# Minibinder mutations against a MarR family regulator

The target was a bacterial MarR family winged helix-turn-helix transcriptional regulator, possibly a single domain of it.

Target sequence: MYKPLLDKIGVTYPQYLALLVLWEHGRVSVKKMGELLYLDSGTLTPMLKRMQEQGLVICERSQEDERVVLVSLTEKGASLRDKA

Starting binder: SMRRRMLRATLRMQVQTFNRAERLDRRRRRIENGPMGGSPAGQRMIRSLEARIERLEREMEMLLAIYMALLN

Modelled complex:
């Protein structure tokens, strides 16, 4: 059952799905992630902020367009792929 | 590529399966916390929903294993 795995790594299921996206794509905009996960920005932004606080992702504004926020994995977030 | 298409298809199935399980879980909780929660009829509905949720959770575990294999 996936719940014991999620509890072990300390993420909710939507957060885990966000990790799946990043493990495949590497770096994506918040907008693209929302499209892939069927989540609006009002739900996704607080979720990603919590993941950043946990040290799993880095959210930063694009140098090319400050309205675009990009999400990428930290070393910790990348290493969780091996546990799953 | 074929690998990327399979990764995206598996992710979509993960999202769809999760959403379906969440809808069933919300319904189960509404019955449990509502007026029928203490009744035999309500308990039968809860057990049926729990069985369906468990099957979806097993599907999610399988999809996770497939997704992780494709990443490697």
């Amino acid at each position: 059952m996936y719940k014991p795995l999620l509890d072990k790594i300390g993420v909710t299921y939507p957060q885990y799905l966000a990790l799946l996206v990043l493990w495949e794509h590497g770096r994506v905009s918040v907008k693209k992630m929302g499209e892939l996960l069927y989540l609006d920005s009002g739900t996704l932004t607080p979720m990603l902020k919590r993941m950043q606080e946990q040290g799993l992702v880095i959210c930063e504004r694009s140098q090319e367009d400050e309205r675009v926020v990009l999400v990428s994995l930290t070393e910790k977030g990348a290493s969780l792929r091996d546990k799953a | 590529s074929m690998r990327r298409r399979m990764l995206r298809a598996t992710l979509r199935m993960q999202v769809q399966t999760f959403n379906r399980a969440e809808r069933l879980d919300r319904r189960r909780r509404r019955i449990e916390n509502g007026p029928m929660g203490g009744s035999p009829a309500g308990q039968r509905m809860i057990r049926s929903l729990e069985a369906r949720i468990e099957r979806l959770e097993r599907e999610m575990e399988m999809l996770l294993a497939i997704y992780m294999a494709l990443l490697n």

All structures and binding outcomes here were predicted by computer, and none was measured.

## The binder's two helices

Round 1 made Leu11Phe, Gln14Lys, Val15Arg and Leu71Tyr in the starting binder. The predicted interaction lost strength against the template, meaning the best design so far. Three mutations lay in helix 1 and the fourth in helix 2. Neither design docked convincingly, so there were no contacts to explain the drop.

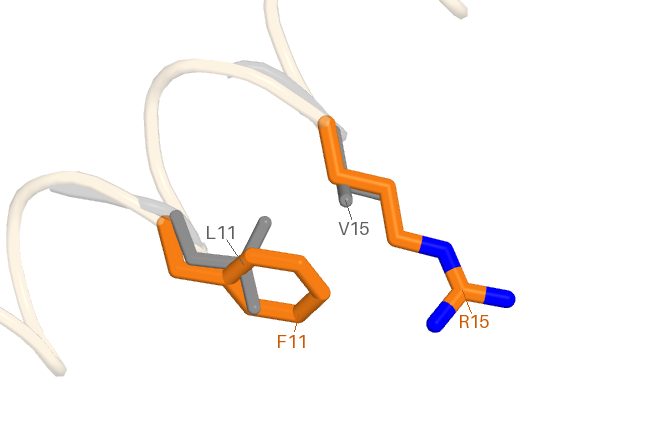
Val15Arg and Leu11Phe, with the old binder laid onto the new pose and no target residue in range; close-ups show old side chains in gray, new ones in orange and target residues in blue. Dashes in these pictures mark polar contacts in a single prediction; the text follows the consensus of the predictions, so the two can differ.

Round 2 made Arg4Leu, Gln14Arg and Phe18Tyr, all in helix 1. Under this variant, interaction with the target was predicted to be disfavoured. The binder again had no reliable placement, and the starting design remained the template.

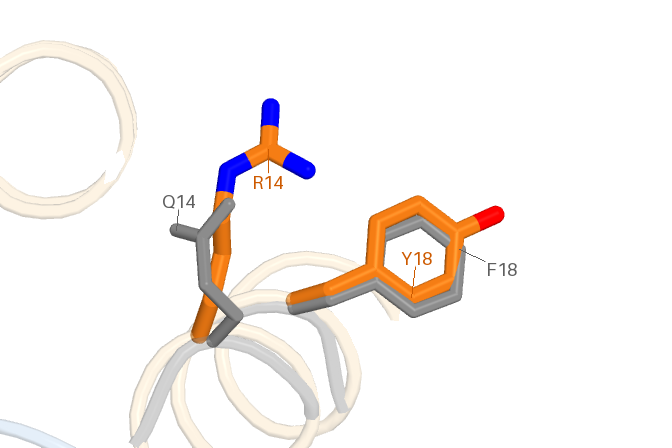
Gln14Arg and Phe18Tyr, with the old binder laid onto the new pose and no target residue in range.

Round 3 combined Ala9Arg, Gln16Met, Phe18His and Met60Leu. The prediction on the target: probable improvement. A well-defined complex appeared, with His18 of helix 1 against the target's Tyr13 and Pro14, and Leu60 of helix 2 against the same tyrosine. Binder Arg9 and Met16 made no lasting contact. A compact ring and a branched hydrocarbon plausibly suited this aromatic patch, though no mutation was isolated. All four entered the template.

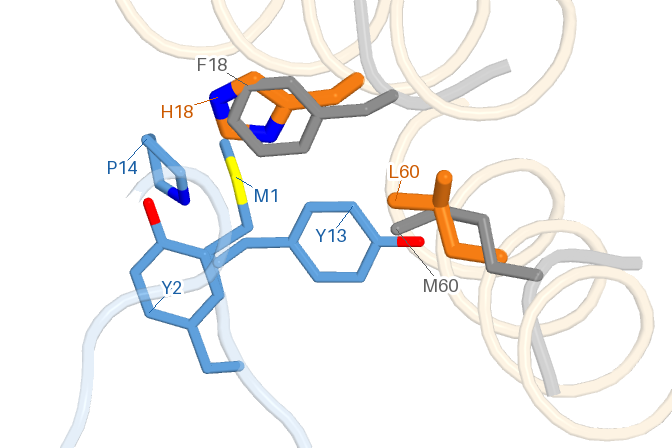
Phe18His and Met60Leu with target Met1, Tyr2, Tyr13 and Pro14.

## The faces toward target Tyr13, Leu37 and Tyr38

Round 4 made Leu11Lys, Arg12Thr, Arg58Val and Glu61Arg. Relative to the template, predicted binding deteriorated sharply, and the defined pose was lost. Binder Leu11 had rested on target Leu37 and Arg12 had hydrogen-bonded to target Tyr38, while Arg58 and Glu61 only grazed target Lys3. A charge on a hydrophobic contact and a much shorter hydrogen-bond donor were both plausible causes.

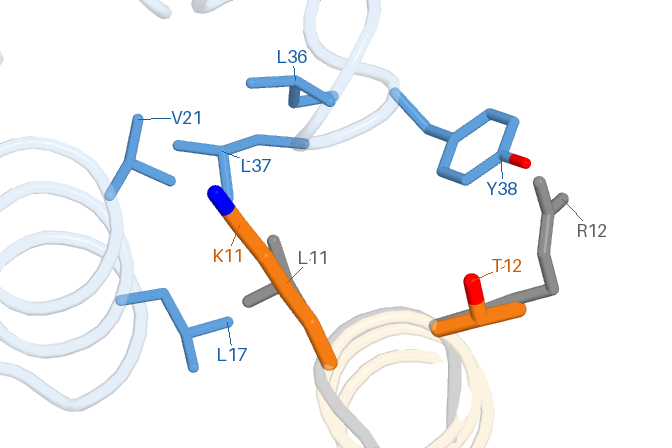
Leu11Lys and Arg12Thr, laid onto the earlier pose, with target Leu17, Val21, Leu36, Leu37 and Tyr38.

Round 5 made Arg8Asn, Val15Ile and Asn72Leu. Placed in the template, these shifted predicted binding very unfavourably, leaving no dependable pose. Binder Arg8 had brushed target Glu24, Val15 had packed against target Leu37 and Tyr38, and the terminal Asn72 had hydrogen-bonded to target Arg81. Isoleucine may have crowded its site, and leucine has no side-chain group for a hydrogen bond.

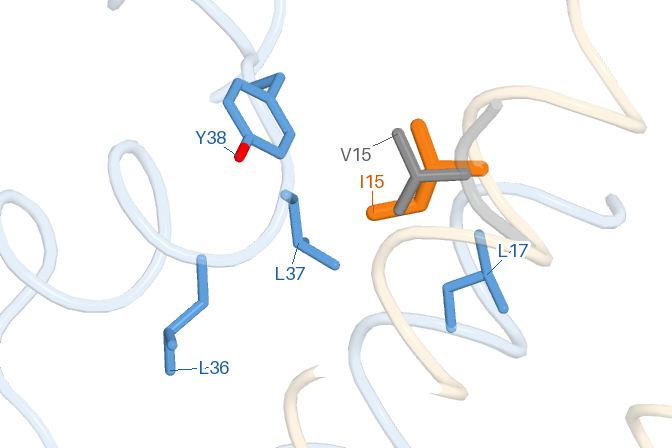
Val15Ile with target Leu17, Leu36, Leu37 and Tyr38.

Round 6 made Arg4Tyr, His18Lys and Met68Leu. With these in place, the modelled binder fell far short of the template and no longer docked clearly. Binder Arg4 had only skimmed target Glu24, but His18 had covered target Tyr13 and Pro14, and Met68 had reached target Trp23 and Ala84. Losing either the flat ring or methionine's flexible reach could have spoiled the fit.

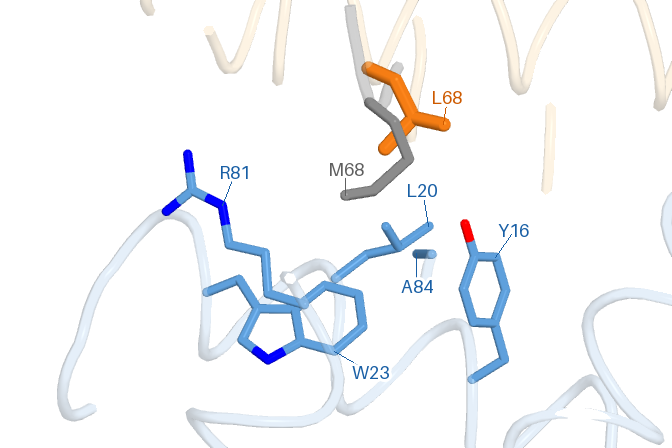
Met68Leu with target Tyr16, Leu20, Trp23, Arg81 and Ala84.

Round 7 made Leu11Phe, Gln14Asn and Val15Ile. The computed interaction lost strength against the template, and the placement became uncertain. Binder Leu11 and Val15 had shared target Leu37, while Gln14 had hydrogen-bonded to target Tyr13 and leaned on target Leu17. Each mutation kept its residue's broad chemistry, which suggested that length and shape mattered on this face.

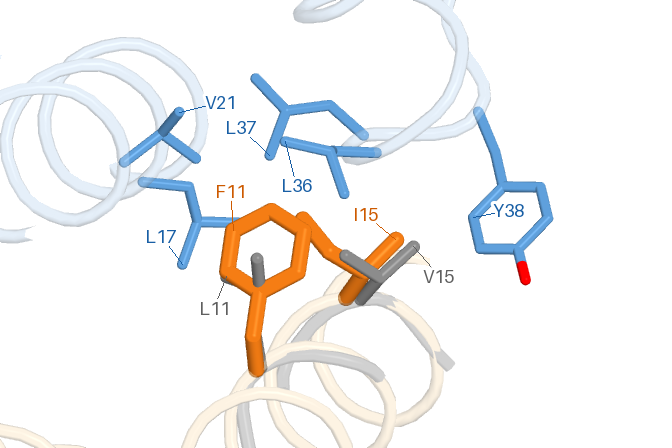
Leu11Phe and Val15Ile, laid onto the earlier pose, with target Leu17, Val21, Leu36, Leu37 and Tyr38.

Round 8 made Arg12Glu alone. Under this variant, interaction was predicted to be strongly disfavoured, with no settled pose. The arginine had hydrogen-bonded to target Tyr38. Glutamate is shorter, oppositely charged and normally unable to donate a hydrogen bond, so the position seemed to need arginine's reach or chemistry, as the threonine of round 4 had also suggested.

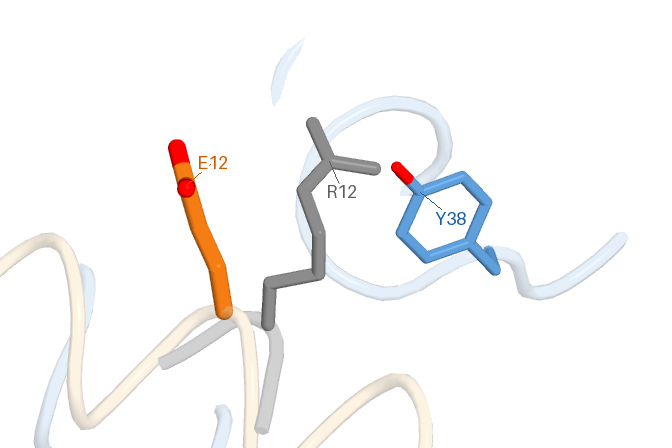
Arg12Glu with target Tyr38.

## Helix 2 and the binder's connecting loop

Round 9 combined Arg4Tyr, Asp25Asn, Leu64Lys and Tyr67Met. The prediction on the target: probable severe impairment. No clear docking survived. Binder Arg4 and Asp25 had made little or no contact, whereas Leu64 had packed on target Tyr16 and Leu20. Binder Tyr67 had lain against target Leu20, hydrogen-bonding to its backbone and to target Glu24. Methionine could not replace those bonds, and lysine probably sat poorly on the hydrophobic surface.

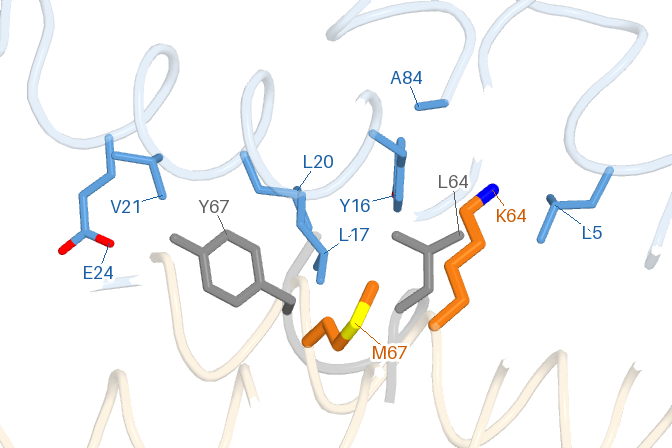
Tyr67Met and Leu64Lys with target Leu5, Tyr16, Leu17, Leu20, Val21, Glu24 and Ala84.

Round 10 made Met36Asp in the loop between the binder's helices. Predicted binding persisted essentially unchanged. Neither side chain held a contact with the target, which probably explained why so large a chemical change mattered so little. The template kept its methionine.

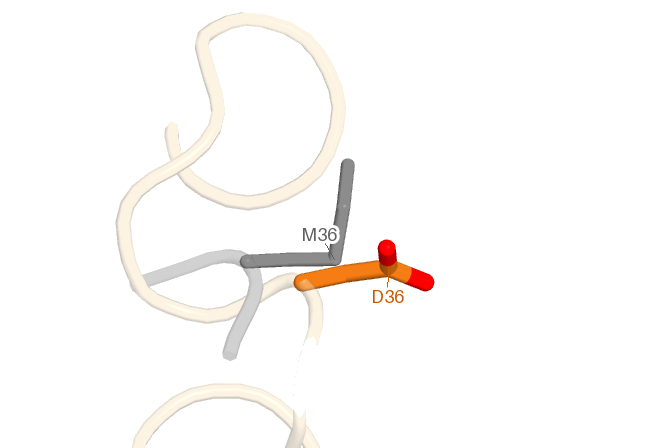
Met36Asp, with no target residue in range.

Round 11 made Leu71Met near the end of helix 2. Placed in the template, it shifted predicted binding very unfavourably and unsettled the pose. The leucine had nestled against target Trp23, Glu24 and Arg81, its backbone hydrogen-bonding to that arginine. Methionine is also hydrophobic, so the site appeared to depend on leucine's compact, branched shape.

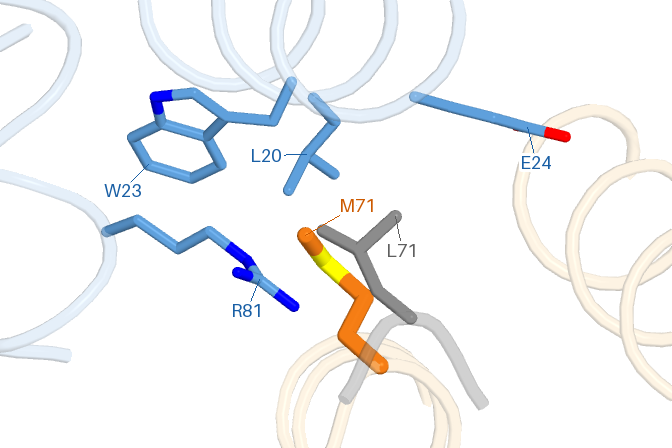
Leu71Met with target Leu20, Trp23, Glu24 and Arg81.

## The margins and middle of the interface

Round 12 made Arg26Ala in helix 1, Gly37Ala in the loop and Arg52Met in helix 2. With these in place, the binder was predicted to outbind the template. None of the three positions held a target contact before or after, and binder Glu57 lost its packing on target Lys3, so the contacts did not explain the gain. Reduced repulsion in an arginine-rich binder or a stiffer loop might have helped. All three were carried forward.

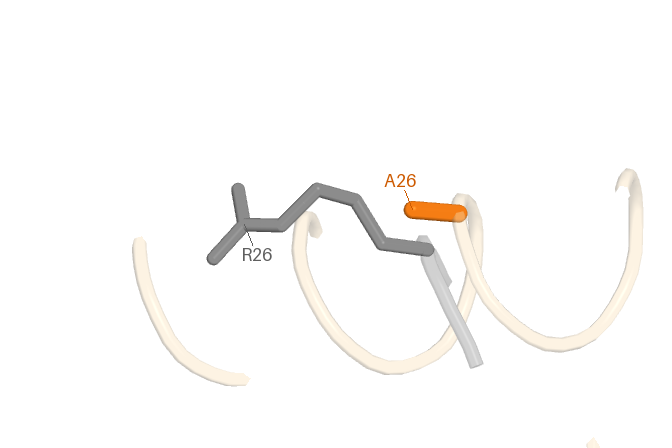
Arg26Ala, with no target residue in range.

Round 13 made His18Gln, Asp25Asn and Ile53Thr. The predicted interaction lost a great deal of strength against the new template, and the docking became unreliable. Binder Asp25 had just reached target Met1, and Ile53 had no regular partner there. Losing the His18 ring from target Tyr13 and Pro14 was the likeliest cause, consistent with round 6, although threonine could also have weakened helix 2.

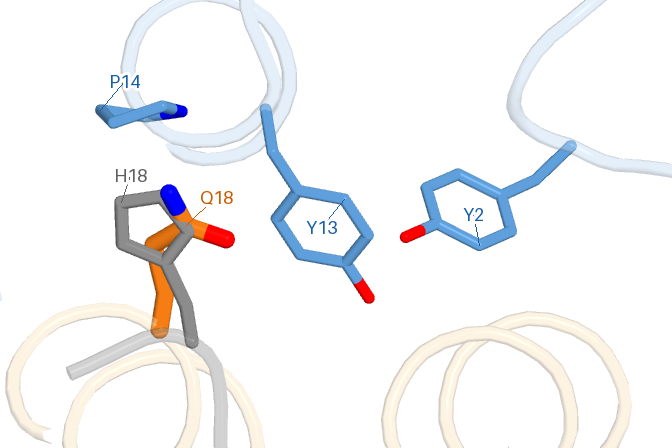
His18Gln with target Tyr2, Tyr13 and Pro14.

Round 14 made Arg8Pro, Leu11Phe, Asp25Ser and Glu57Gln. Under this variant, interaction was predicted to be disfavoured. Binder Phe11 spread over target Leu17, Leu20, Val21 and Leu37, where leucine had met only Leu37. However, binder positions 8, 25 and 57 let go of target Leu36, Met1 and Tyr2, respectively.

The pose also shifted. Binder Asn19, Leu60 and Met68 found new contacts, but Leu7 and Tyr67 lost target Glu24, and Leu71 lost target Trp23. The bulky ring or the helix-breaking proline may have displaced the binder, and wider packing at one position did not compensate.

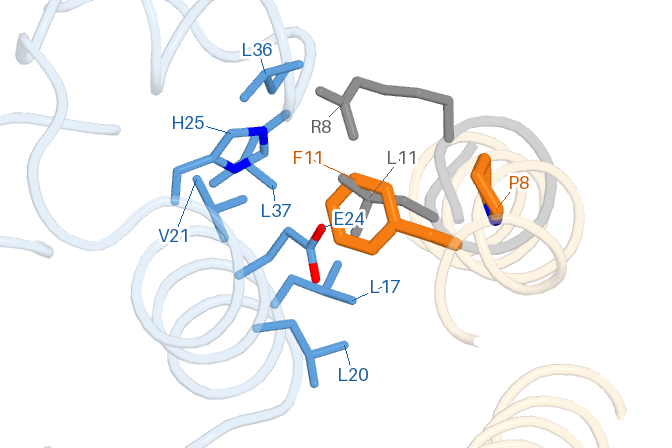
Leu11Phe and Arg8Pro with target Leu17, Leu20, Val21, Glu24, His25, Leu36 and Leu37.

Round 15 made Leu64Gly in helix 2. The prediction on the target: probable large improvement. Leucine had packed on target Tyr16 and Leu20, whereas glycine only grazed Tyr16, and binder Leu71 lost its backbone hydrogen bond to target Arg81. These losses did not account for the gain. Perhaps removing the side chain relieved crowding and let the helix seat better, which would also fit the poor result with lysine in round 9. Gly64 joined the template.

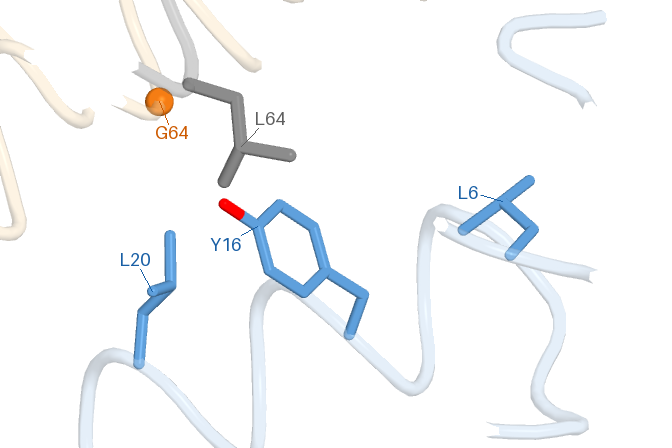
Leu64Gly with target Leu6, Tyr16 and Leu20.

## Binder Gln14 and the surrounding contacts

Round 16 made Gln14Arg, Glu61Ser and Tyr67Asn. Relative to the template, predicted binding deteriorated steeply, with no trustworthy pose. Binder Gln14 had engaged target Tyr13 and Leu17, Glu61 had packed on target Tyr2, and Tyr67 had bridged target Leu20 and Glu24. Arginine may have been too large for its site, and the other two replacements too short for theirs.

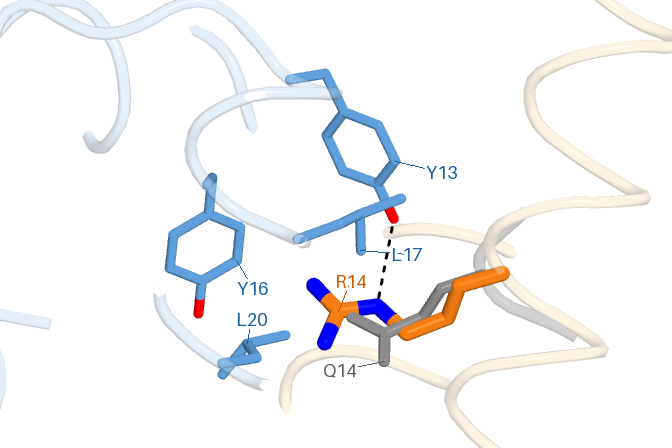
Gln14Arg with target Tyr13, Tyr16, Leu17 and Leu20.

Round 17 made Arg12Glu, Gln14Tyr and Glu57Met. Placed in the template, these shifted predicted binding very unfavourably, and the complex lost definition. The original residues had hydrogen-bonded to target Tyr38, hydrogen-bonded to target Tyr13, and packed on target Met1 and Tyr2, respectively. Arg12Glu had been damaging alone, so little could be learned about its companions.

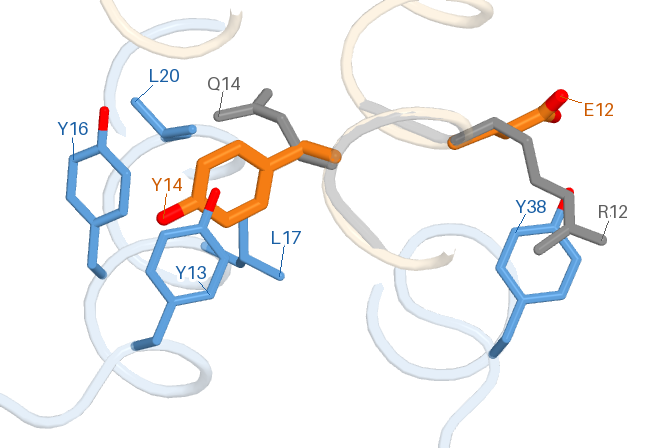
Gln14Tyr and Arg12Glu, laid onto the earlier pose, with target Tyr13, Tyr16, Leu17, Leu20 and Tyr38.

Round 18 made Val15Ala alone. With it in place, the modelled binder greatly underperformed the template and found no firm pose. Valine had packed against target Leu37 and Tyr38, and alanine probably left a gap. Both variants carrying isoleucine had also lost ground, hinting at a narrow size preference, although they contained other mutations.

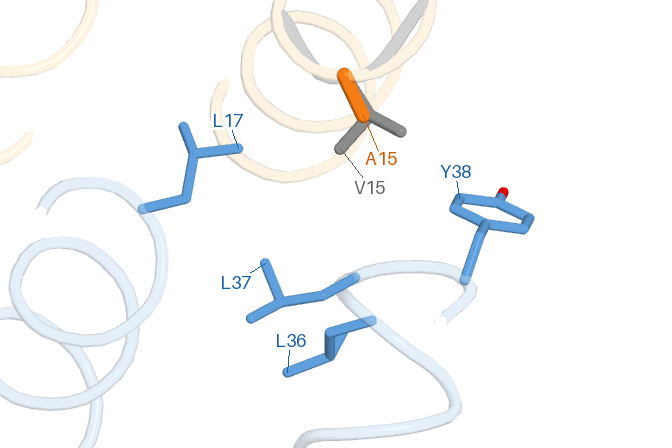
Val15Ala, laid onto the earlier pose, with target Leu17, Leu36, Leu37 and Tyr38.

Round 19 made Gln14Asp, Ala21Gln and Leu71Phe. The predicted interaction lost much of its strength against the template, and the placement was again unresolved. Binder Gln14 had bonded to target Tyr13, Ala21 had sat against target Met1, and Leu71 had fitted against target Trp23, Glu24 and Arg81. Aspartate brought a charge near target Leu17, while the other mutations added bulk at existing contacts. Any of these could have been responsible.

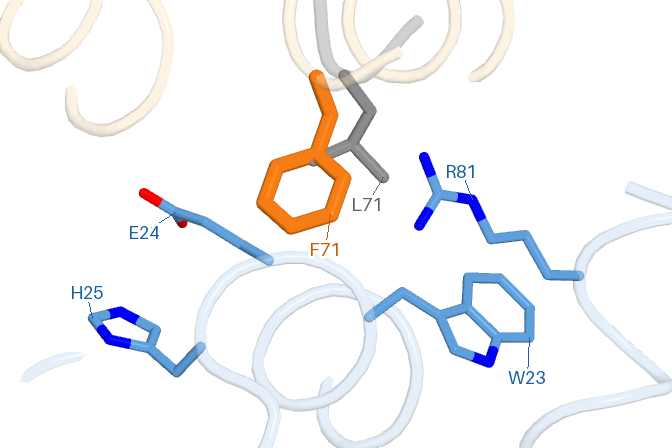
Leu71Phe with target Trp23, Glu24, His25 and Arg81.

## The whole interface

The best design came from round 15 and was predicted to bind far better than the start, with a well-defined interface. It carried Ala9Arg, Gln16Met, Phe18His, Arg26Ala, Gly37Ala, Arg52Met, Met60Leu and Leu64Gly.

Final binder: SMRRRMLRRTLRMQVMTHNRAERLDARRRRIENGPMAGSPAGQRMIRSLEAMIERLERELEMLGAIYMALLN

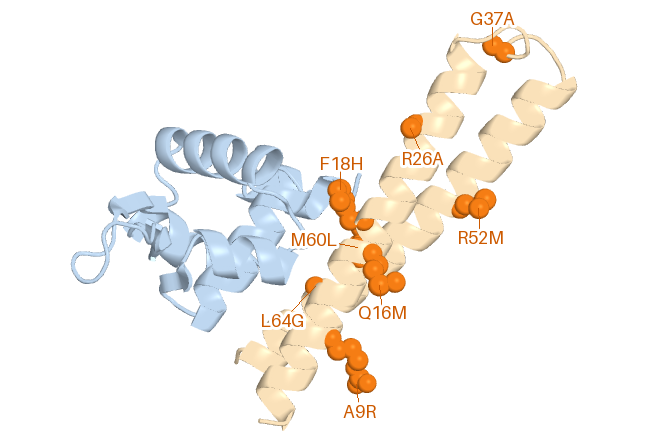
The final complex, with the target in pale blue, the binder in pale orange and side chains that differ from the start as orange spheres.

On binder helix 1, the predictions favour medium-sized aliphatic side chains, Leu11 and Val15, against the target's Leu36, Leu37 and Tyr38 patch. They favour a long donor, Arg12, for target Tyr38, and Arg8 forms a modelled salt bridge with target Glu24. Around target Tyr13, the preferred set is a neutral amide at binder position 14, a histidine ring at 18 and leucine at 60.

On helix 2, they favour glycine at 64, facing target Tyr16, and a tyrosine at 67 that both packs and hydrogen-bonds at target Leu20 and Glu24. Binder Met68 and Leu71 cover target Trp23, and Asn72 bonds to target Arg81.

The clearest changes to avoid, each tested alone, are glutamate at binder position 12, alanine at 15, methionine at 71 and a return to leucine at 64. Grouped mutations argue more tentatively against replacing Leu11, Gln14, His18 or Tyr67. Overall, the predictions favour closely fitting side chains over simply larger or more hydrophobic ones.